# Mutating a minibinder against a CheW-like domain

The site on the CheW-like domain-containing protein of *Agaricicola taiwanensis* posed a problem of mixed chemistry. Its strands and loops placed aromatic and aliphatic side chains beside charged ones, so a binder had to cover nonpolar surface while leaving polar groups paired or in water. All structures and outcomes described here were predicted by computation, and none was measured.

Target sequence: MQSNVFAVFEVNGTSCALRTDEVAEFLPLPRLSRPPSLPRMIAGFLNLAGTAIPVIDMDALLGSSRDALAEPGPYAHLILTRPAAGQKTVALLVKRVSEVISSKEAPQPVSDDKTLNGCVSGIIEIGSRSVHILASERLLLEAERQELAALTAAAQVRLGEWHVTH

Starting minibinder, 89 residues: SEEETKKDGNVIVTLTRYKDDDDNEEKILLVRLYEIENSEILRRLEFIFPVKDEEEYKEGINKMIDRVELFFDDEEEAQIAIDLLKKLL

Computed backbone of the complex, before any changes:
């Protein structure tokens, strides 16, 4: 049975959420591996039990290219997603998961001009706020997925080289 | 909400339980771990677990224990954090 439980966070001042059944795990932000010359949207790589997991800065991904990226605060979270079949986990860096709530109302449909590049699958109202439900499988364009996969593979090889030296 | 605190040296762990009166569905556990030096917070780690029952609560705490190494370079500090988290089991 699918849960109507949502993790709420802000992206560039917009209230967003993910369904918790799309979330494998919430983590505080650990130190990330950050090789030089990464695209702006990639905050770095998490080494989780020997697996390199790319970390996507959500403000960078969904924001204007003019925005300076703020240093993560003490409440920053990684949201590790449950990948669709055949896809690999990515982690989403947000300033904070501010609440985790259940909602009894069905999400409202989204007009085409309010989709944040097709990422928004619905809207729920919480108090006086409209919260934009993101679909994790829609966050990346195909070209972005391919670039991320290549960079992650390189990060994974470098991680393996460290361990193989013994 | 209910709050529980454990401390050892410069490391403090607090657990906050948010109860949902609605059908005993998922409950939210918020676990904060602080490292403090000279009255300043050097590190604040905030873990979040939606849990449905006591078994998932224990699984959540054990997962935190598995993740502690991500946040500490010093094995002794990591062990202090682990020992504090075990007191929540």
């Amino acid at each position: 049975m699918q849960s109507n439980v949502f993790a709420v966070f802000e992206v560039n001042g917009t209230s967003c959420a993910l369904r918790t059944d799309e979330v494998a795990e919430f983590l505080p932000l650990p130190r990330l591996s950050r090789p030089p010359s990464l695209p702006r949207m990639i905050a770095g790589f998490l080494n989780l039990a020997g697996t390199a997991i790319p970390v996507i800065d959500m403000d960078a991904l969904l924001g204007s290219s003019r925005d300076a990226l703020a240093e993560p605060g003490p409440y920053a979270h990684l949201i590790l997603t449950r990948p669709a079949a055949g896809q690999k986990t990515v982690a989403l860096l947000v300033k904070r998961v501010s609440e985790v709530i259940s909602s009894k109302e069905a999400p409202q449909p989204v007009s085409d001009d309010k989709t944040l590049n097709g990422c928004v699958s619905g809207i729920i109202e919480i108090g006086s706020r409209s919260v934009h439900i993101l679909a994790s499988e829609r966050l990346l364009l195909e070209a972005e997925r391919q670039e991320l996969a290549a960079l992650t593979a390189a990060a994974q090889v470098r991680l393996g080289e460290w361990h193989v030296t013994h | 909400s209910e709050e529980e605190t454990k401390k050892d040296g410069n490391v403090i762990v607090t657990l906050t339980r948010y109860k949902d009166d609605d059908d005993n569905e998922e409950k939210i556990l918020l676990v904060r771990l602080y490292e403090i030096e000279n009255s300043e917070i050097l590190r604040r780690l905030e873990f979040i677990f939606p849990v449905k029952d006591e078994e998932e609560y224990k699984e959540g705490i054990n997962k935190m224990i598995d993740r502690v190494e991500l946040f500490f370079d010093d094995e002794e500090e990591a062990q202090i954090a682990i020992d504090l988290l075990k007191k929540l089991l």

Each mutant was made from the running best, initially the starting design, and compared with it. All mutations were in the binder.

## 1. E26A/P50S/R67M

Binder Glu26 grazed target Val5, Pro50 rested on target Phe26, and Arg67 paired with target Glu25 while lying against Leu27 and Leu48. The mutant was predicted to be strongly deleterious. No reliable complex emerged, and no single mutation could be blamed.

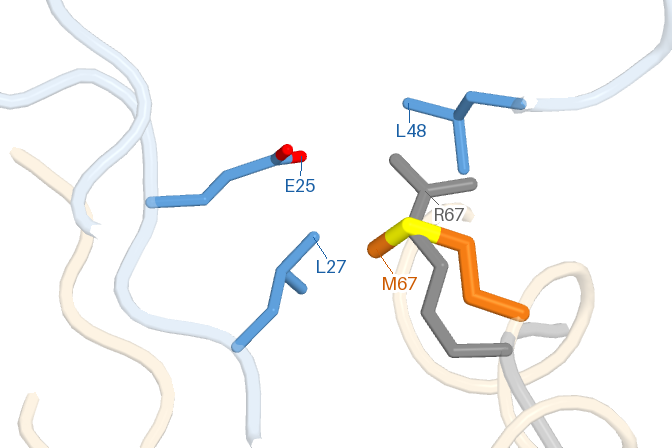
R67M beside target Glu25, Leu27 and Leu48, with the old side chain gray, the new one orange and target residues blue. Here and below, any dashes link polar atoms that lie close in one sampled model; a bond that most other predictions lack is treated as absent in the text.

## 2. P50R

Pro50, in the binder's fourth strand, touched target Phe26. Arginine here was predicted to be highly deleterious. It found no lasting partner, the binder shifted, and contacts with target Ser102 and Leu46 disappeared. A long, charged side chain probably suited this nonpolar spot poorly.

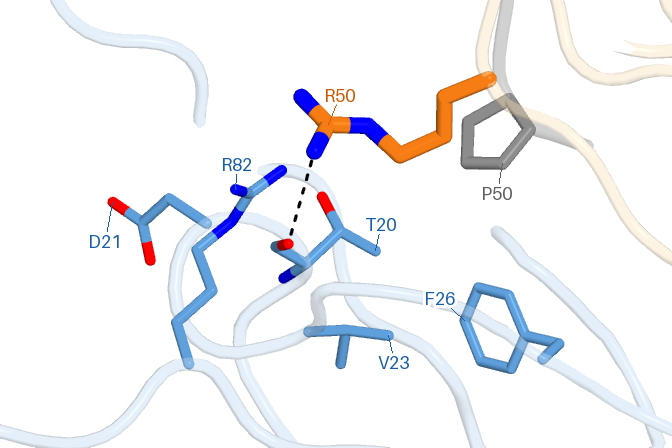
P50R with target Thr20, Asp21, Val23, Phe26 and Arg82.

## 3. D20P/R32W/I48V

Binder Asp20 hydrogen-bonded to target Ser102, Arg32 lay near the like-charged target Arg96, and Ile48 nestled among target Phe26, His77 and Val97. The predicted effect was severely deleterious, with no dependable binding mode. Any relief of repulsion may have been outweighed by lost hydrogen bonding and packing.

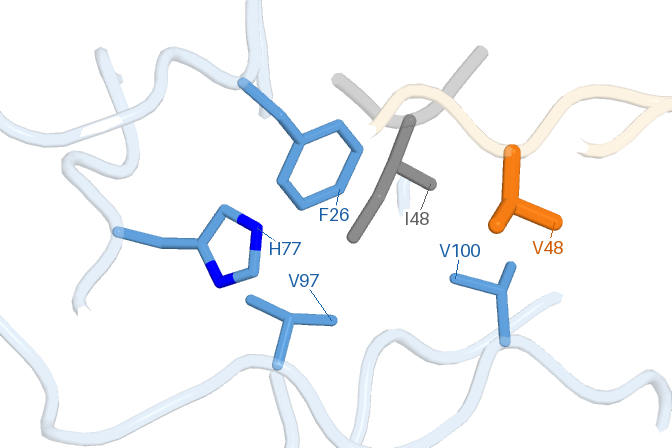
I48V laid onto the earlier pose, with target Phe26, His77, Val97 and Val100.

## 4. D22N/E26L/I28T/L45N

Binder Asp22 formed a salt bridge with target Lys104, Glu26 brushed target Val5, and Ile28 and Leu45 met target Val100 and Pro28, respectively. Together, the mutations were predicted to be strongly deleterious. The binder's placement became uncertain, possibly because polar Asn45 was a poor cover for the proline ring.

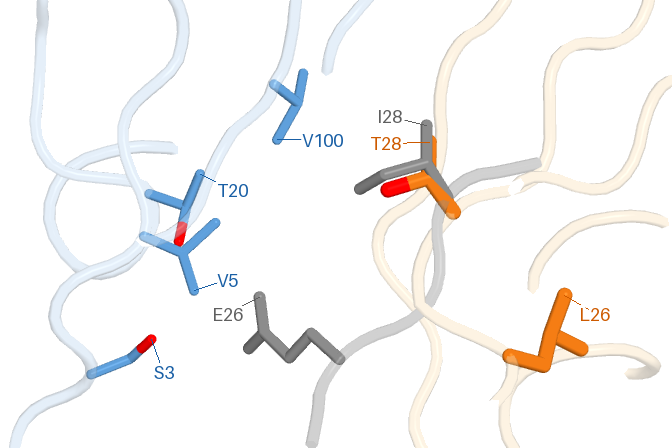
I28T and E26L overlaid on the earlier pose, near target Val5 and Val100.

## 5. R44N/I48E/P50M/R67F

Binder Arg44 lay against target Tyr75 and hydrogen-bonded to it, Ile48 and Pro50 shared target Phe26, and Arg67 bridged to target Glu25. A large deleterious effect was predicted, without a credible complex. Placing a carboxylate in nonpolar surroundings and removing a salt bridge were both plausible causes.

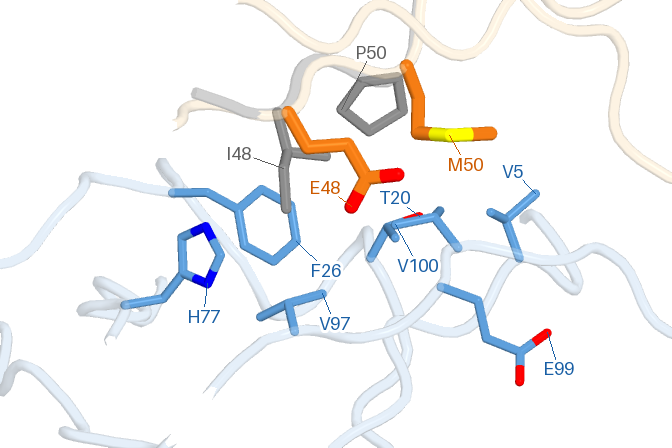
I48E and P50M on the earlier pose, with target Phe26, His77, Val97 and Val100.

## 6. E26H/E46D/R67S/F71E

Binder Glu46 engaged target Tyr75, His77 and Arg96, and Phe71 covered target Pro28 and Pro30. Binder Glu26 and Arg67 adjoined target Val5 and Glu25. This combination was predicted to be highly deleterious. It could not be placed reliably, perhaps reflecting shorter side chains at 46 and 67 or a charge facing the prolines.

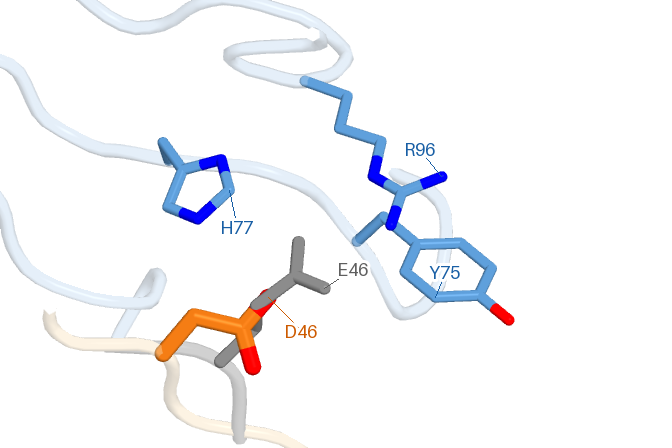
E46D superimposed on the earlier pose, with target Tyr75, His77 and Arg96.

## 7. E26F/F47E/K63L/L70E

Binder Glu26 skimmed target Val5, while Phe47, Lys63 and Leu70 leaned on target Pro28, Glu25 and Leu46, respectively. The mutant was predicted to be severely deleterious. No clear binding geometry remained, conceivably because two hydrophobic contacts had been handed to glutamates, which are costly to remove from water.

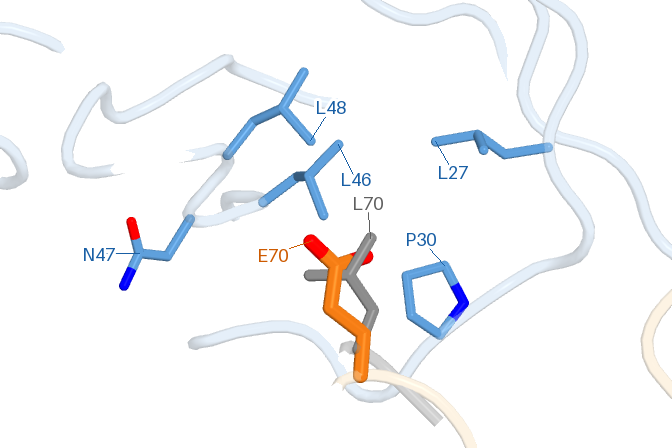
L70E on the earlier pose, near target Leu27, Pro30, Leu46 and Leu48.

## 8. L30R/L45W/F71Y

Binder Leu30 had no consistent partner, Leu45 touched target Pro28, and Phe71 spanned target Pro28 and Pro30. Predicted to be beneficial, this mutant became the running best.

Trp45 and Tyr71 kept the proline contacts, and Tyr71 added a hydrogen bond to the target Pro28 backbone. Arg30 bonded to the target Ser98 backbone, despite lying near target Arg96. Binder Asp20 lost its bond to target Ser102, and Glu46 its packing against target His77. Aromatic faces suit proline rings and the new bonds probably helped, although no mutation was isolated.

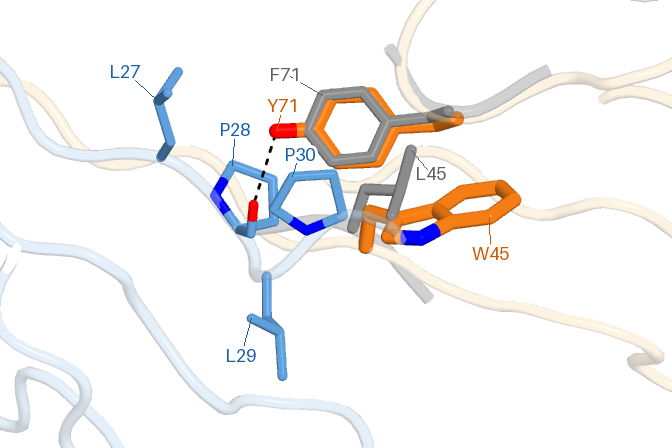
F71Y and L45W with target Leu27, Pro28, Leu29 and Pro30.

## 9. I48L/L70F/Y71F

Binder Ile48 contacted target His77 and Val97, Leu70 met target Leu46, and Tyr71 bonded to the target Pro28 backbone. These conservative mutations were predicted to be strongly deleterious. Leu48 kept both partners and also reached target Phe26, while Phe70 switched to target Leu48. Phe71 still covered the prolines but lacked the hydrogen bond, which may explain part of the decline.

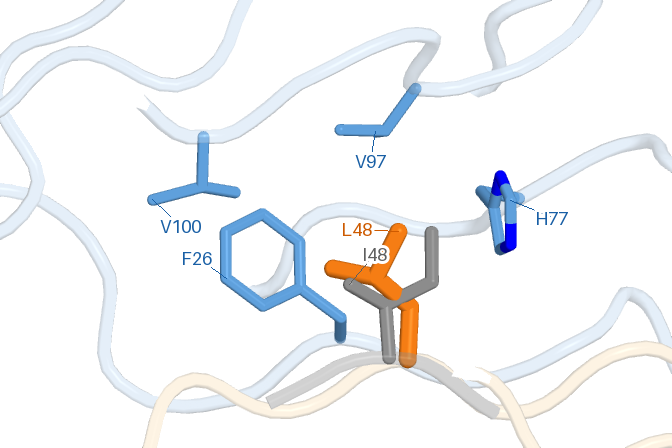
I48L among target Phe26, His77, Val97 and Val100.

## 10. L70F

Leu70, on the binder's helix, sat against target Leu46. Alone, its mutation was predicted to be deleterious, though less so than the preceding triple. The ring again met target Leu48 instead, suggesting that leucine fitted the original space better.

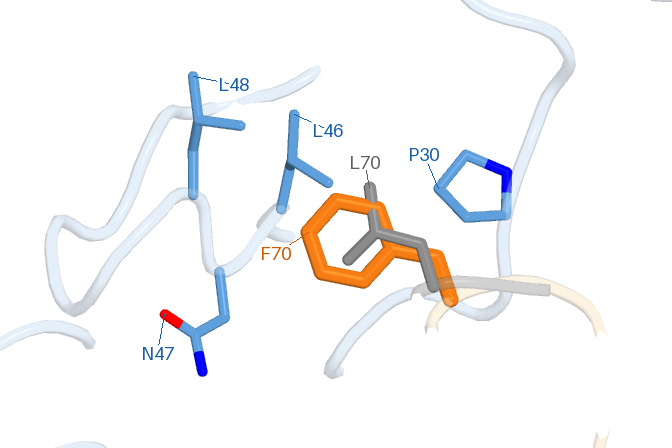
L70F with target Pro30, Leu46, Asn47 and Leu48.

## 11. E26L

Glu26, in a binder loop, now rested on target Val5. Leucine was predicted to be beneficial and was carried forward. It retained that contact, while binder Asp20 gained packing and hydrogen bonds with target Ser102. An aliphatic side chain probably matched valine better than a carboxylate did.

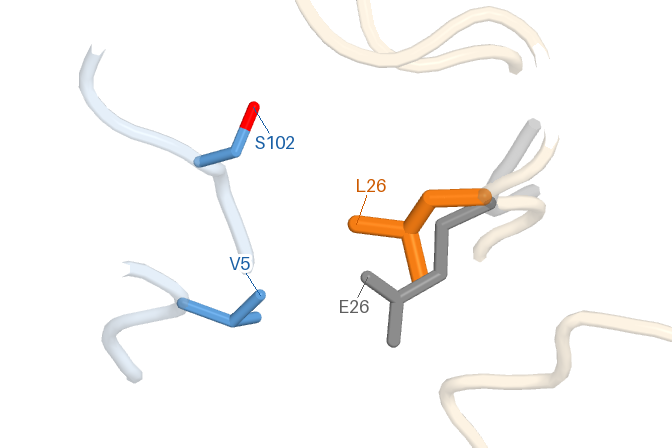
E26L with target Val5 and Ser102.

## 12. K63Y

Lys63, on the binder's helix, lay against target Glu25. The change was predicted to be highly deleterious, leaving the complex poorly defined. A rigid, neutral ring presumably could not replace a flexible, positive side chain beside this acid.

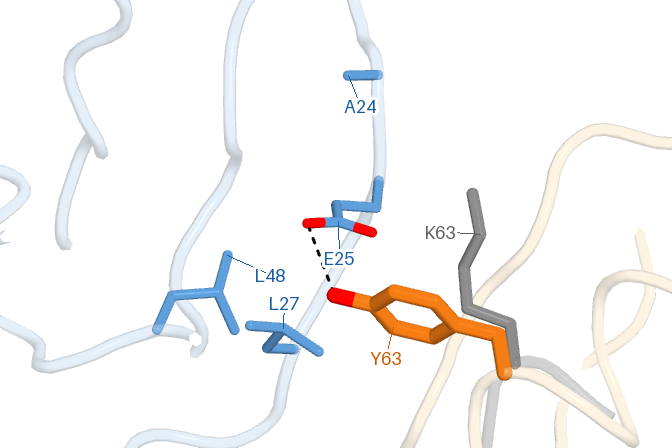
K63Y with target Ala24, Glu25, Leu27 and Leu48.

## 13. I48A

Binder Ile48 sat among target Phe26, His77 and Val97. Truncating it was predicted to be strongly deleterious. Alanine only grazed the two rings, and binder Asp20 lost its hold on target Ser102, although Arg32 gained contact with target Tyr75. The patch apparently needed more hydrophobic bulk than a methyl group supplied.

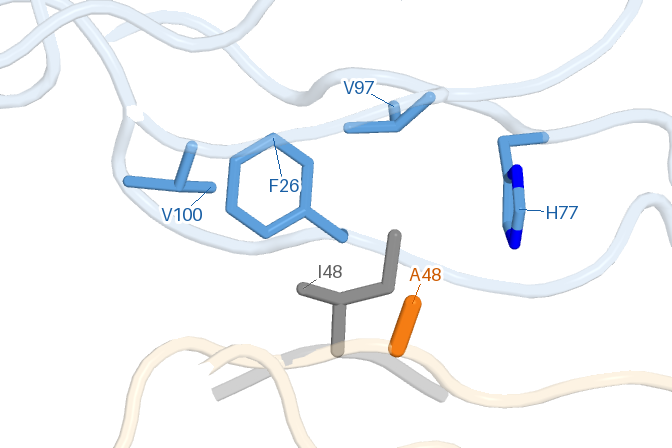
I48A with target Phe26, His77, Val97 and Val100.

## 14. D22N/I28T/R44M/K63R

Binder Asp22, Ile28, Arg44 and Lys63 touched target Lys104, Val100, Tyr75 and Glu25, respectively, with Arg44 also forming a hydrogen bond. The set was predicted to be beneficial, and all four mutations entered the running best.

Asn22 and Thr28 hydrogen-bonded to the target backbone at Ser102 and Val100. Met44 covered target Pro74 and Tyr75, and Arg63 stayed against target Glu25. Binder Ile48 gained target Val100, while Pro50 left target Phe26. The backbone bonds may have helped, but credit could not be divided. With D22N, E26L and I28T now all accommodated, L45N became the likeliest liability in mutant 4, albeit in a different background.

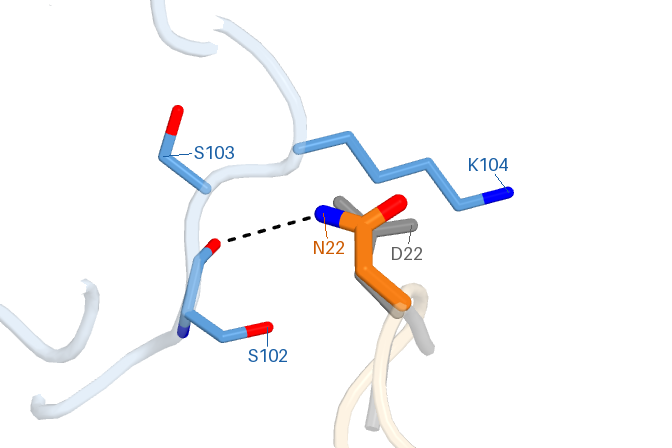
D22N with target Ser102, Ser103 and Lys104.

## 15. D23Q/L26K/I48D/D73E

Binder Asp23 brushed target Ser102, Leu26 met target Val5, Ile48 occupied the patch around target Phe26, and Asp73 paired with target Arg31. The predicted outcome was severely deleterious. No trustworthy arrangement was found, most plausibly because charges had replaced hydrophobic groups at 26 and 48.

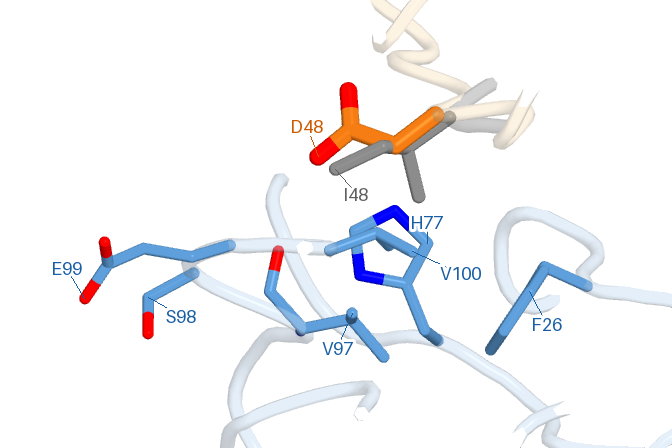
I48D overlaid on the earlier pose, with target Phe26, His77, Val97 and Val100.

## 16. I48K/P50Y/R63N

Binder Ile48 contacted target Phe26, His77, Val97 and Val100, Pro50 shared that last valine, and Arg63 adjoined target Glu25. Replacing all three was predicted to be strongly deleterious. The binder had no assured position, consistent with the patch rejecting either charge at 48, though the other mutations may have contributed.

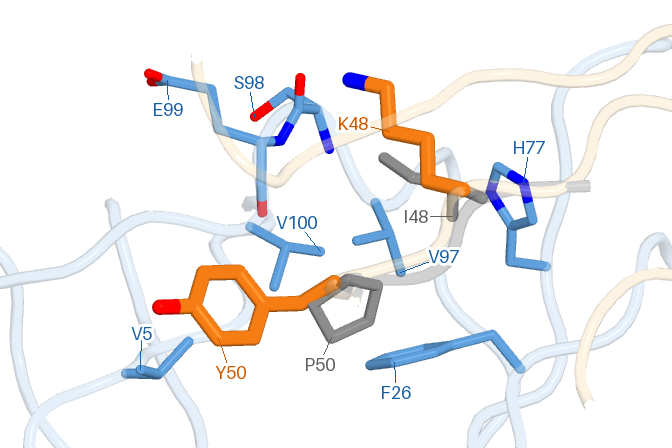
I48K and P50Y on the earlier pose, near target Phe26, His77, Val97 and Val100.

## 17. D73N

Asp73, in a binder loop, formed a salt bridge with target Arg31. The mutation was predicted to be neutral, and the running best kept aspartate. Asn73 made no persistent contact, so the bridge probably contributed little, as is common for ion pairs exposed to water.

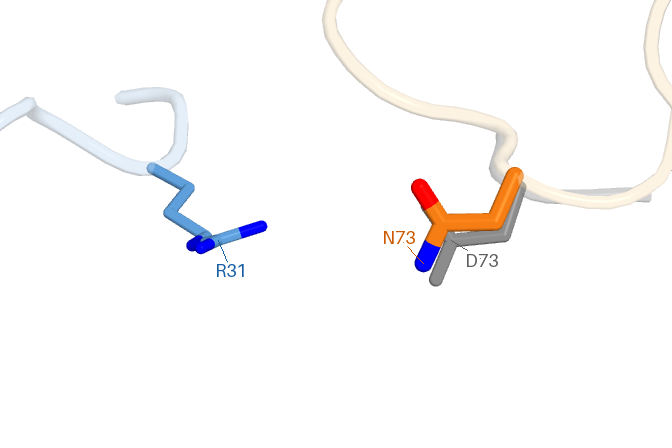
D73N with target Arg31.

## 18. M44L/E46K/Y71K

Binder Met44 covered target Pro74 and Tyr75, Glu46 paired with target Arg96 and made a backbone hydrogen bond to target His77, and Tyr71 lay over target Pro28 and Pro30. A highly deleterious effect was predicted, with no convincing complex. Charge reversal beside the arginine and loss of the aromatic ring were both likely costs.

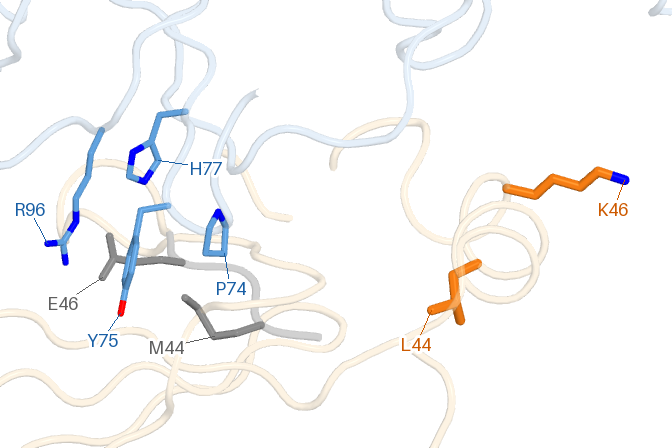
E46K and M44L on the earlier pose, with target Pro74, Tyr75, His77 and Arg96.

## The best design and what the target favored

Mutant 14 was the best overall. It carried D22N/E26L/I28T/L30R/R44M/L45W/K63R/F71Y and was predicted to be far better than the start, with a confidently modelled interface.

Final sequence: SEEETKKDGNVIVTLTRYKDDNDNELKTLRVRLYEIENSEILRMWEFIFPVKDEEEYKEGINRMIDRVELYFDDEEEAQIAIDLLKKLL

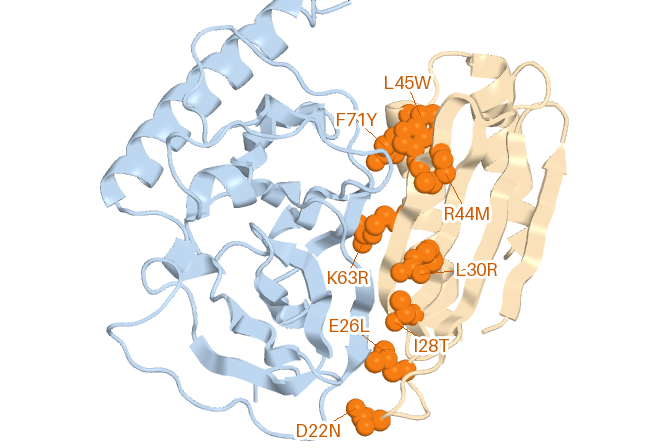
The final complex, with the target pale blue, the binder pale orange and side chains differing from the start as orange spheres.

The predictions favored a largely nonpolar fourth strand in the binder, with isoleucine at 48 against target Phe26, His77, Val97 and Val100, and proline at 50. On the helix, they favored leucine at 70 and a flexible, positive side chain at 63 beside target Glu25, which also paired with binder Arg67. Leucine was preferred to glutamate at binder position 26.

Evidence from combined mutations supported aromatic rings at binder positions 45, 47 and 71 around target Pro28, methionine at 44, and glutamate at 46 facing target Arg96. It also supported side chains at 22, 28, 30 and 71 able to hydrogen-bond to the target backbone. The salt bridge at binder position 73 appeared dispensable.

The predictions disfavored alanine at 48, arginine at 50, tyrosine at 63 and phenylalanine at 70, along with every mutant that put a charge in place of a hydrophobic contact.